# Substitutions in a minibinder against an RNase H type-1 domain

The target is an RNase H type-1 domain-containing protein from Coptis chinensis; the sequence shown may be one domain of it.

Target sequence: MQMVPSPSPGYMKANCDESKKGNPGPFGIGATFRDDERRIRLVMEKKIGVNTNYLAEVLAILEALEVALEREWVNILIESDSSAAIKVFGTGKLPWWLTQSWENIKGKVVNCIFTTTWREANFSTDLAANKATTMPSTQTYLFEGRPAWIFKWESPHLAYF

Starting binder sequence: QRLILSVDEILEYLKEQGVDMELYEEGEDFEVDEDGDSRPYVLMAGGKPKILILKSPEAIRIMRELIQ

The two are predicted to dock like this:
């Protein structure tokens, strides 16, 4: 028996972040996707090797958008703690080797909004990005719903939905 | 069911409310004052991003309600 999912009337919100293990060291990127009822639907994490903060922030957003489009989430709100990364997408001045990915995304999204992260909303994404720095490969890992390791690290007063 | 507002509908509403904002096209430079009450948004529909800078707490509150 399969429950019919409710229509998704709101934006799918993706909080994007990056983390660095050591100095120098590998970067991890992560994104947490929440629906309009604030329930976590998907967590993404990916190790991206040795990078700069700037490029890791841009990649976190691009990878999150590609994941969203694979799920047919075409109305999406991107939050990042990097105003520099938001500026890159607003001006279209991405590094040249990323422009094809960005052009493909622009052709597929219906409504896309980028803004800076509200401070209180980014804890789970920080966990995902930190975890990614220690992953054994650079493959993208996707976790459906709320992973157990997020649940175990949140407040003991668990009033989250 | 609650319907989302499209990017174009959001922009039209903000203009109708007369909120304190700046709007830039793709390719234009802009600056964000992170110490002030300004918050940047990139809004994209139909493959064309626009840059919206909301410049007051009231404008930002209105935007939050429109997209949440």
């Amino acid at each position: 028996m399969q429950m019919v999912p409710s229509p998704s009337p709101g934006y799918m919100k993706a909080n994007c972040d990056e983390s660095k293990k050591g100095n120098p060291g590998p970067f991890g990127i992560g994104a947490t996707f929440r629906d309009d009822e604030r329930r976590i639907r998907l967590v993404m994490e990916k190790k991206i090797g040795v990078n700069t903060n700037y490029l890791a922030e841009v990649l976190a957003i691009l990878e999150a958008l590609e994941v969203a489009l694979e799920r047919e989430w075409v109305n999406i709100l991107i939050e990042s703690d990097s105003s520099a990364a938001i500026k890159v997408f607003g001006t279209g001045k991405l590094p040249w080797w990323l422009t094809q990915s960005w052009e493909n995304i622009k052709g597929k999204v219906v409504n896309c909004i980028f803004t800076t992260t509200w401070r209180e909303a980014n804890f789970s994404t920080d966990l995902a990005a930190n975890k990614a720095t220690t992953m054994p490969s650079t493959q993208t890992y996707l976790f459906e719903g709320r992973p157990a390791w997020i649940f175990k690290w949140e407040s003991p007063h668990l009033a989250y939905f | 069911q609650r319907l989302i507002l499209s990017v174009d509908e959001i922009l039209e509403y903000l203009k109708e409310q007369g909120v304190d904002m700046e709007l830039y096209e793709e390719g234009e430079d802009f600056e964000v004052d992170e110490d002030g009450d300004s918050r940047p948004y990139v809004l994209m529909a139909g493959g064309k991003p626009k840059i919206l800078i909301l410049k007051s707490p009231e404008a930002i509150r209105i935007m939050r309600e429109l997209i949440q």

Every structure and every outcome below comes from computer modelling, not from measurement at the bench.

**1.** The first variant carries Glu28→Gln in a loop and Leu43→Phe in strand 2 of the binder. It underperforms the template in silico, so the starting design remains the template. Glu28 has only a marginal contact with the target's Thr91, and Gln28 has no steady one. Phe43 still packs on the target's Ile113, as Leu43 does. Elsewhere, the binder's Val42 loses the target's Ile86 while its Ile67 gains Tyr11. These small changes don't clearly explain the drop.

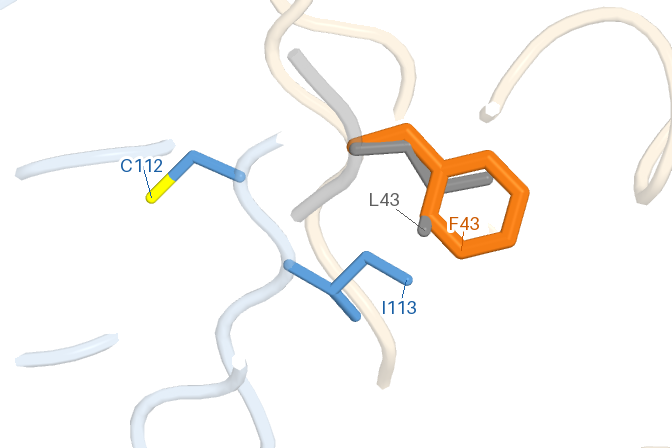
Close-up of Leu43→Phe with the target's Cys112 and Ile113; the old side chain is gray, the new one orange and the target's residues blue. In every panel, a dashed line is a polar contact in that particular model; the text follows the consensus of the predictions, so the two can differ.

**2.** The next variant pairs Glu28→Asn with Leu43→His. Its predicted affinity is about level with the template's, and the template stays. Asn28 has no steady partner. His43 keeps the packing on the target's Ile113 and adds a hydrogen bond to Asn111, probably because its ring is polar as well as flat. Against that, the backbones of the binder's Leu5 and Val7 lose their hydrogen bonds to the target's Tyr11 and Asn111, which may cancel the gain.

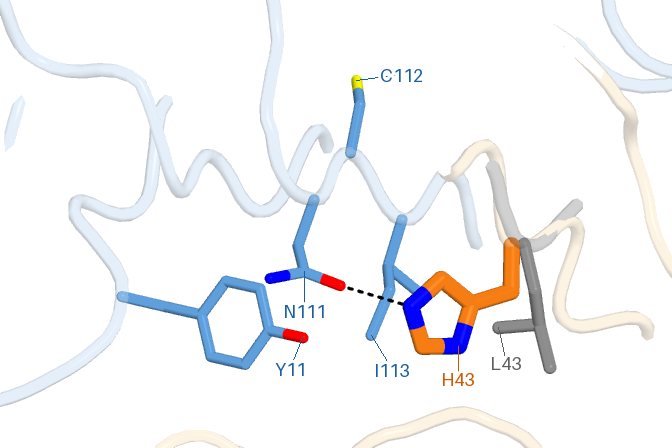
Close-up of Leu43→His with the target's Tyr11, Asn111, Cys112 and Ile113.

**3.** Two loop substitutions come next, Ile4→Tyr and Gly47→Phe. The modelled interface neither improves nor deteriorates appreciably, and the template is kept. Tyr4 still packs on the target's Gly10, Tyr11 and Asn75, but the backbone hydrogen bond to Pro9 is gone. Gly47 only grazes the target's Lys106, whereas Phe47 packs on Lys106 and Gly107 and makes a backbone hydrogen bond to Lys106. The gain at one loop may offset the loss at the other.

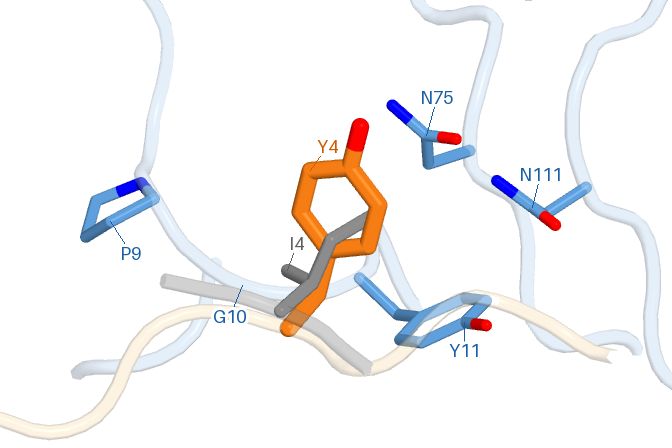
Close-up of Ile4→Tyr with the target's Pro9, Gly10, Tyr11, Asn75 and Asn111.

**4.** This variant combines Val7→Leu in helix 1 with Arg64→Tyr in helix 2. It comes out behind in the prediction, and the template is unchanged. Val7 packs on the target's Asn111 and holds it with a backbone hydrogen bond; Leu7 merely grazes it. Arg64 packs on the target's Trp118, while Tyr64 has only a slight contact with Arg38. The binder's Leu5 and Glu34 also lose hydrogen bonds, to Tyr11 and Ser83. The lower rank plausibly reflects these combined losses, which can't be divided between the two substitutions.

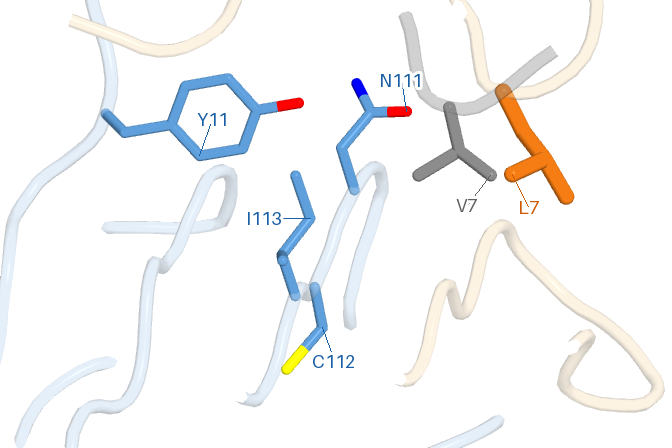
Close-up of Val7→Leu with the target's Tyr11, Asn111, Cys112 and Ile113.

**5.** Here Glu28→Lys is joined by Val42→Leu in strand 2. The variant outperforms the template in silico and becomes the new template. Lys28, like Glu28, touches the target's Thr91 only lightly. Val42 packs on the target's Ile86, Gly90 and Phe114; Leu42 packs on Phe89 and Phe114 and keeps the backbone hydrogen bonding with Phe114. A larger hydrophobic side chain may suit the two phenylalanines, but the pair was modelled together, so neither substitution can claim the gain.

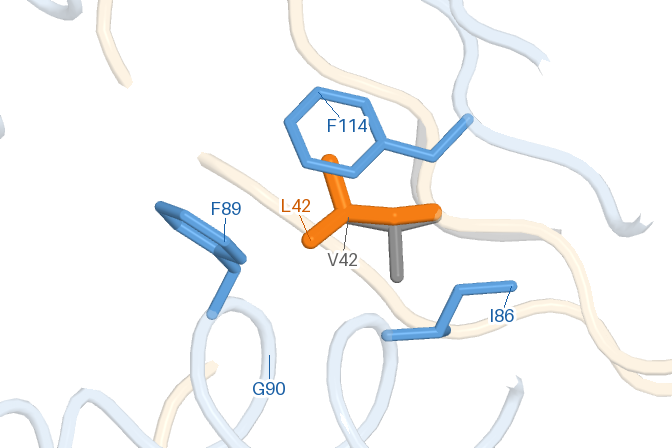
Close-up of Val42→Leu with the target's Ile86, Phe89, Gly90 and Phe114.

**6.** On this new template, Leu42→Lys is combined with Ala45→Pro in a loop. Predicted affinity decreases sharply, and the template stands. Lys42 has no steady contact with the target, so the packing on Phe89 and Phe114 and the backbone pairing with Phe114 are lost. Pro45 also loses the slight contacts Ala45 has with Val110 and Asn111. The whole binder shifts in the model. A charged side chain is a poor match for a phenylalanine-lined surface, a likely contributor, though the proline may add to the damage.

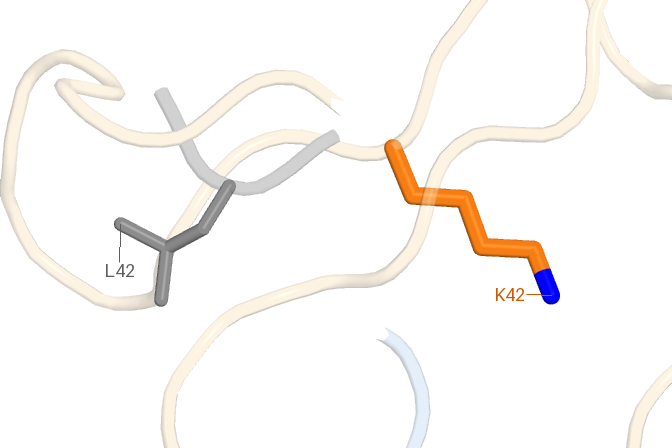
Close-up of Leu42→Lys, with the old binder laid onto the new pose; no target residue is close enough to be drawn.

**7.** Two strand 2 positions change together, Leu42→Trp and Met44→Ser. The variant ranks far lower in the prediction, leaving the template in place. Trp42 gains contacts, packing on the target's Phe89, Trp102, Lys106, Cys112 and Phe114. Met44 packs on Trp102, Lys106, Val109 and Cys112, but Ser44 retains only its backbone hydrogen bonding with Cys112. Serine is small and polar, so it probably can't replace methionine's hydrophobic packing, and the broad tryptophan doesn't make up for it.

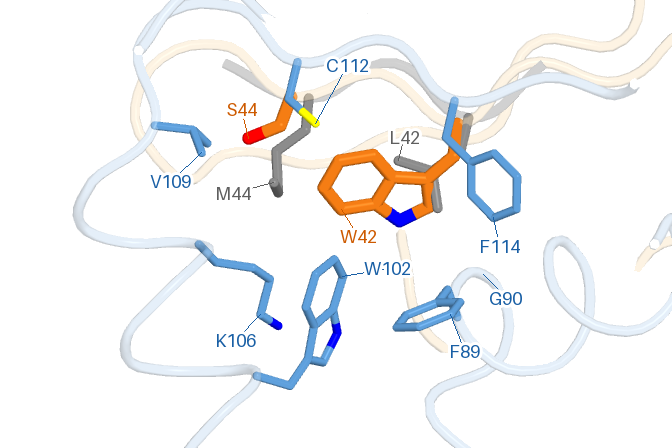
Close-up of Leu42→Trp and Met44→Ser with the target's Phe89, Gly90, Trp102, Lys106, Val109, Cys112 and Phe114.

**8.** Gln1→Lys and Phe30→Asp both fall in binder loops. The variant is a near tie with the template in silico, and the template is retained. Gln1 packs on the target's Pro9; Lys1 has no steady contact. Phe30 packs on the target's Lys87, while Asp30 forms a salt bridge with Lys93. Opposite charges attract, so the new bridge may compensate for the lost packing.

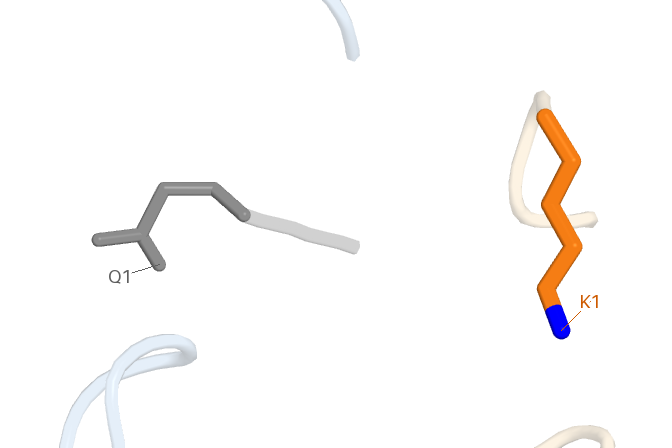
Close-up of Gln1→Lys, with the old binder laid onto the new pose; no target residue is close enough to be drawn.

**9.** This variant joins Leu5→Lys in a loop with Leu42→Val, which restores the starting residue at position 42. Predicted affinity hardly moves, and the template stays as it is. Lys5 keeps the backbone hydrogen bond to the target's Tyr11, which doesn't depend on the side chain. Val42 returns to packing on Ile86, Gly90 and Phe114. Valine and leucine are both hydrophobic, which may be why either serves here, although Lys5 could be masking a small difference.

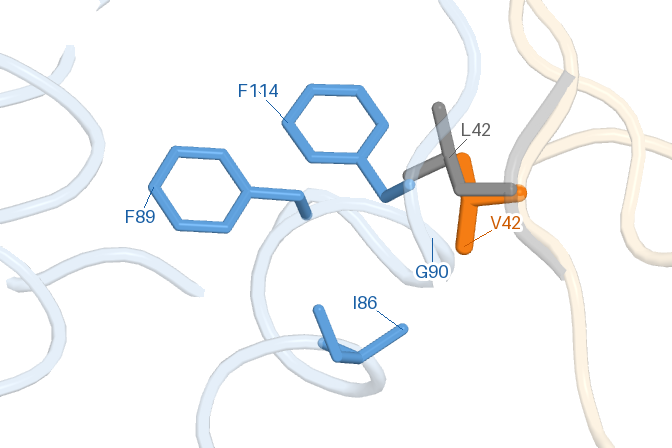
Close-up of Leu42→Val with the target's Ile86, Phe89, Gly90 and Phe114.

**10.** Ser6→Gln in a loop accompanies Tyr41→Met in strand 2. The modelled interface is essentially as good as before, and the template doesn't change. Ser6 lightly touches the target's Tyr11 and Asn111; Gln6 keeps only the touch on Asn111. Met41 packs on the target's Thr115 just as Tyr41 does, which suggests that this contact needs bulk more than an aromatic ring.

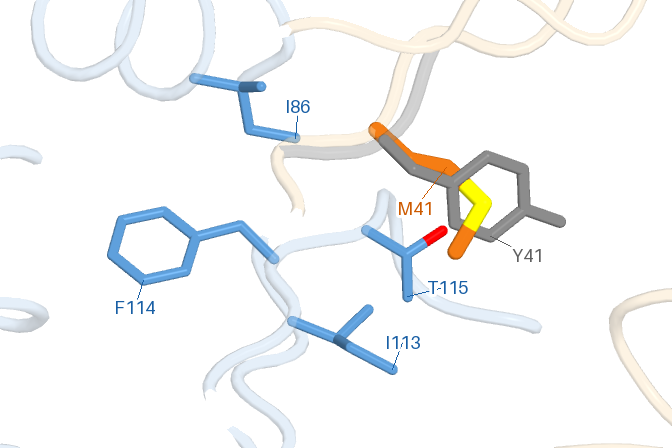
Close-up of Tyr41→Met with the target's Ile86, Ile113, Phe114 and Thr115.

**11.** The next pair is Ile4→Leu in a loop and Pro40→Met in strand 2. It comes out ahead in the prediction and is carried forward as the new template. Leu4 packs on the target's Gly10, Tyr11 and Asn75, exactly as Ile4 does. Pro40 packs on Ile86 alone, whereas Met40 reaches Ser83, Ile86 and Lys87 and makes a backbone hydrogen bond to Thr115. Methionine's long, flexible side chain may account for the wider contact, but the pair shares the credit.

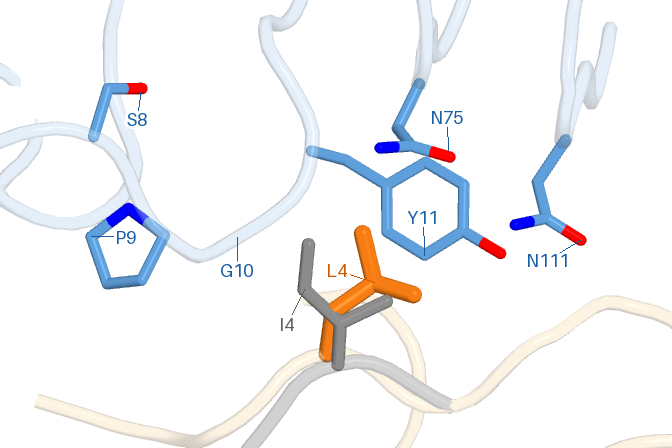
Close-up of Ile4→Leu with the target's Ser8, Pro9, Gly10, Tyr11, Asn75 and Asn111.

**12.** Pro49→Thr in a loop is modelled with Gln68→Asn at the binder's C-terminal end. The variant matches the template in silico, and the template is kept. Pro49 has slight contacts with the target's Phe89 and Lys106; Thr49 has equally slight ones with Gly90, Trp102 and Lys106. Asn68 lightly touches Lys13 and Leu77, where Gln68 has no steady contact. Such weak contacts probably leave little to gain or lose.

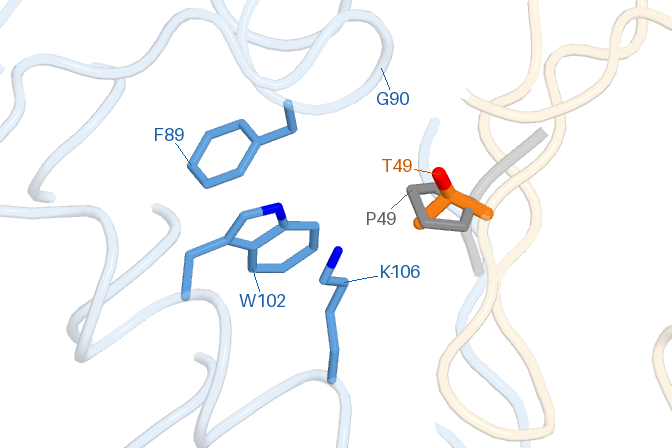
Close-up of Pro49→Thr with the target's Phe89, Gly90, Trp102 and Lys106.

**13.** Asp29→Glu in a loop is paired with Arg64→Glu in helix 2. Predicted affinity stays about the same, and so does the template. Glu29 loses a faint contact with the target's Lys93. Arg64 packs on Trp118 and forms a salt bridge with the target's Glu120; Glu64, carrying the opposite charge, can't form that bridge and only grazes Thr115. The binder's Ile60 and Ile67 also lose packing. The contacts don't explain why the rank holds.

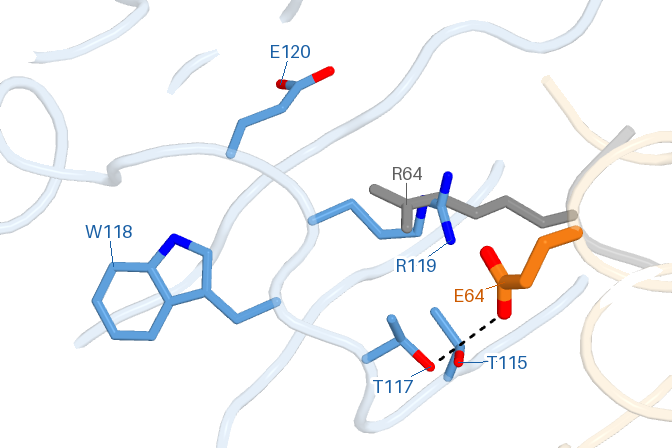
Close-up of Arg64→Glu with the target's Thr115, Thr117, Trp118, Arg119 and Glu120.

**14.** Arg39→Asn in strand 2 is combined with Arg64→Ala. The variant ranks far below the template in the prediction, and the template remains. Arg39 hydrogen-bonds to the target's Thr115 and Thr116 and packs on Trp118, while Arg64 packs on Trp118 and pairs with Glu120. The model doesn't settle on a reliable placement for the new binder, so its contacts can't be read. Both replacements are shorter and uncharged, which may matter, but the two effects can't be separated.

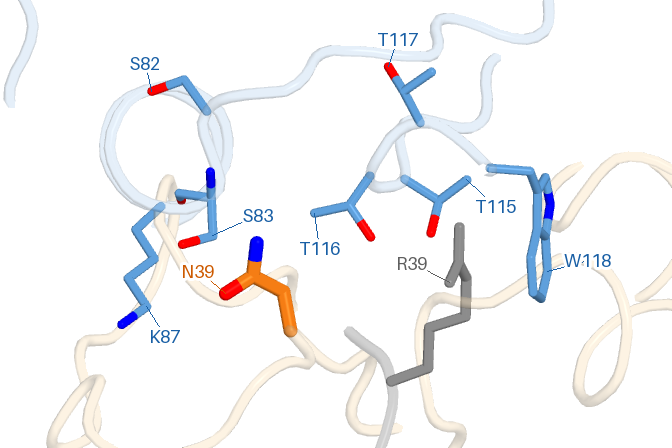
Close-up of Arg39→Asn, with the variant laid onto the earlier design's pose, and the target's Ser82, Ser83, Lys87, Thr115, Thr116, Thr117 and Trp118.

**15.** Arg39→Ser appears with Leu43→Phe. The modelled interface deteriorates badly, and the template is unchanged. Ser39 just brushes the target's Thr115, losing the hydrogen bonds to Thr115 and Thr116 and the packing on Trp118. Phe43 still packs on Ile113. Serine is probably too short to replace arginine here, though Phe43 may share in the loss.

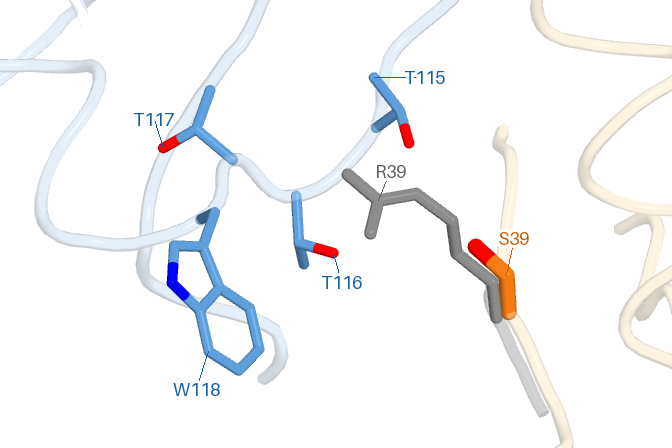
Close-up of Arg39→Ser with the target's Thr115, Thr116, Thr117 and Trp118.

**16.** Met44→Ile in strand 2 comes with Gly47→Ala in a loop. The variant falls far behind in silico, and the template stays. Met44 packs on the target's Trp102, Lys106 and Cys112; Ile44 only skims Cys112. Ala47 touches Lys106 as lightly as Gly47 does. The binder shifts, and its Arg39 loses the hydrogen bonds to Thr115 and Thr116. Isoleucine is hydrophobic too, so the difference may lie in its shorter, branched shape.

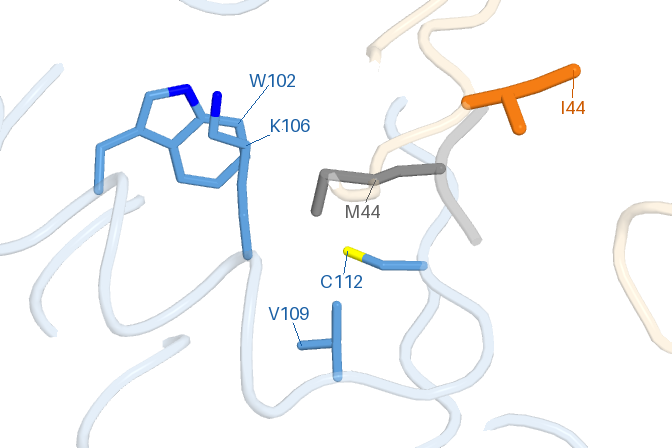
Close-up of Met44→Ile with the target's Trp102, Lys106, Val109 and Cys112.

**17.** Arg39→Lys and Tyr41→Phe are neighbors on strand 2. The variant performs on a par with the template in the prediction, and the template is retained. Lys39 still hydrogen-bonds to the target's Thr116 and packs on Thr115 and Trp118. Phe41 packs on Thr115 and also on Trp118. Lysine shares arginine's length and positive charge, which may be why it can stand in.

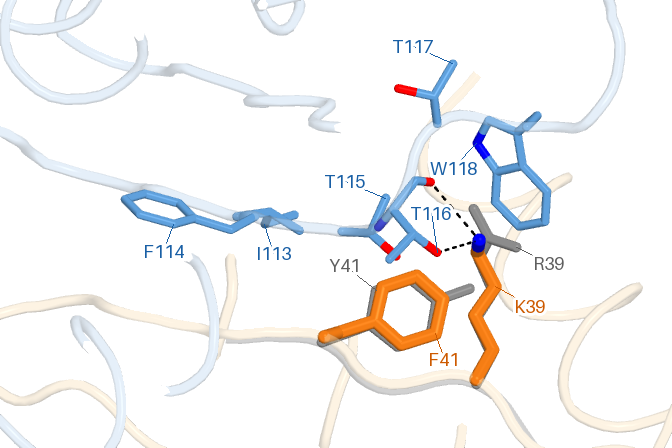
Close-up of Arg39→Lys and Tyr41→Phe with the target's Ile113, Phe114, Thr115, Thr116, Thr117 and Trp118.

The best design overall is therefore the variant from paragraph 11, which carries Ile4→Leu, Glu28→Lys, Pro40→Met and Val42→Leu relative to the start and ranks higher than it in silico.

Final binder sequence: QRLLLSVDEILEYLKEQGVDMELYEEGKDFEVDEDGDSRMYLLMAGGKPKILILKSPEAIRIMRELIQ

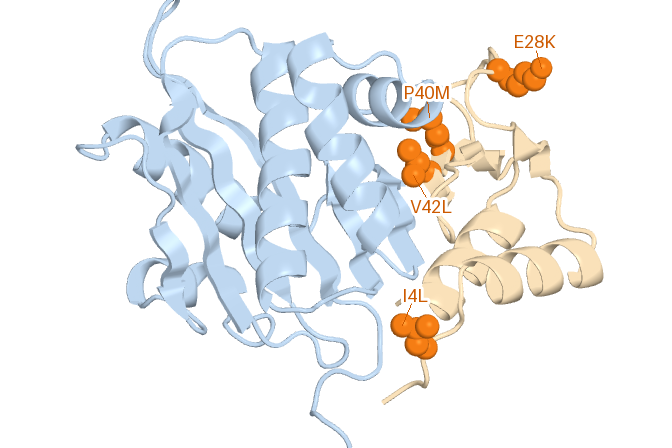
The whole final complex, with the target in pale blue, the binder in pale orange and the side chains that differ from the start as orange spheres.

**What this target wants from a binder.** The predictions favor a binder whose strand 2 carries the interface. Position 42 calls for a medium-sized hydrophobic side chain, leucine or valine, against the target's Phe114 and its neighbors; lysine there accompanies a severe loss. Position 44 favors methionine against Trp102, Lys106 and Cys112, since the variants with serine or isoleucine both fall far behind. Position 39 favors a long, positively charged side chain, arginine or lysine, near Thr116 and Trp118; the variants with asparagine or serine do very poorly. All these variants carry a second substitution, so the lessons are strong hints, not proof.

At position 40, methionine offers broad contact around Ile86, and at position 4 a hydrophobic or aromatic side chain keeps the packing on Gly10, Tyr11 and Asn75. Position 41 accepts tyrosine, phenylalanine or methionine against Thr115. At position 43, leucine is the safer choice against Ile113: histidine holds level, but both variants with phenylalanine rank lower. Positions 28 and 64 give mixed results that the contacts don't resolve. The chief things to avoid are a charge facing the phenylalanines and short side chains at positions 39 and 44.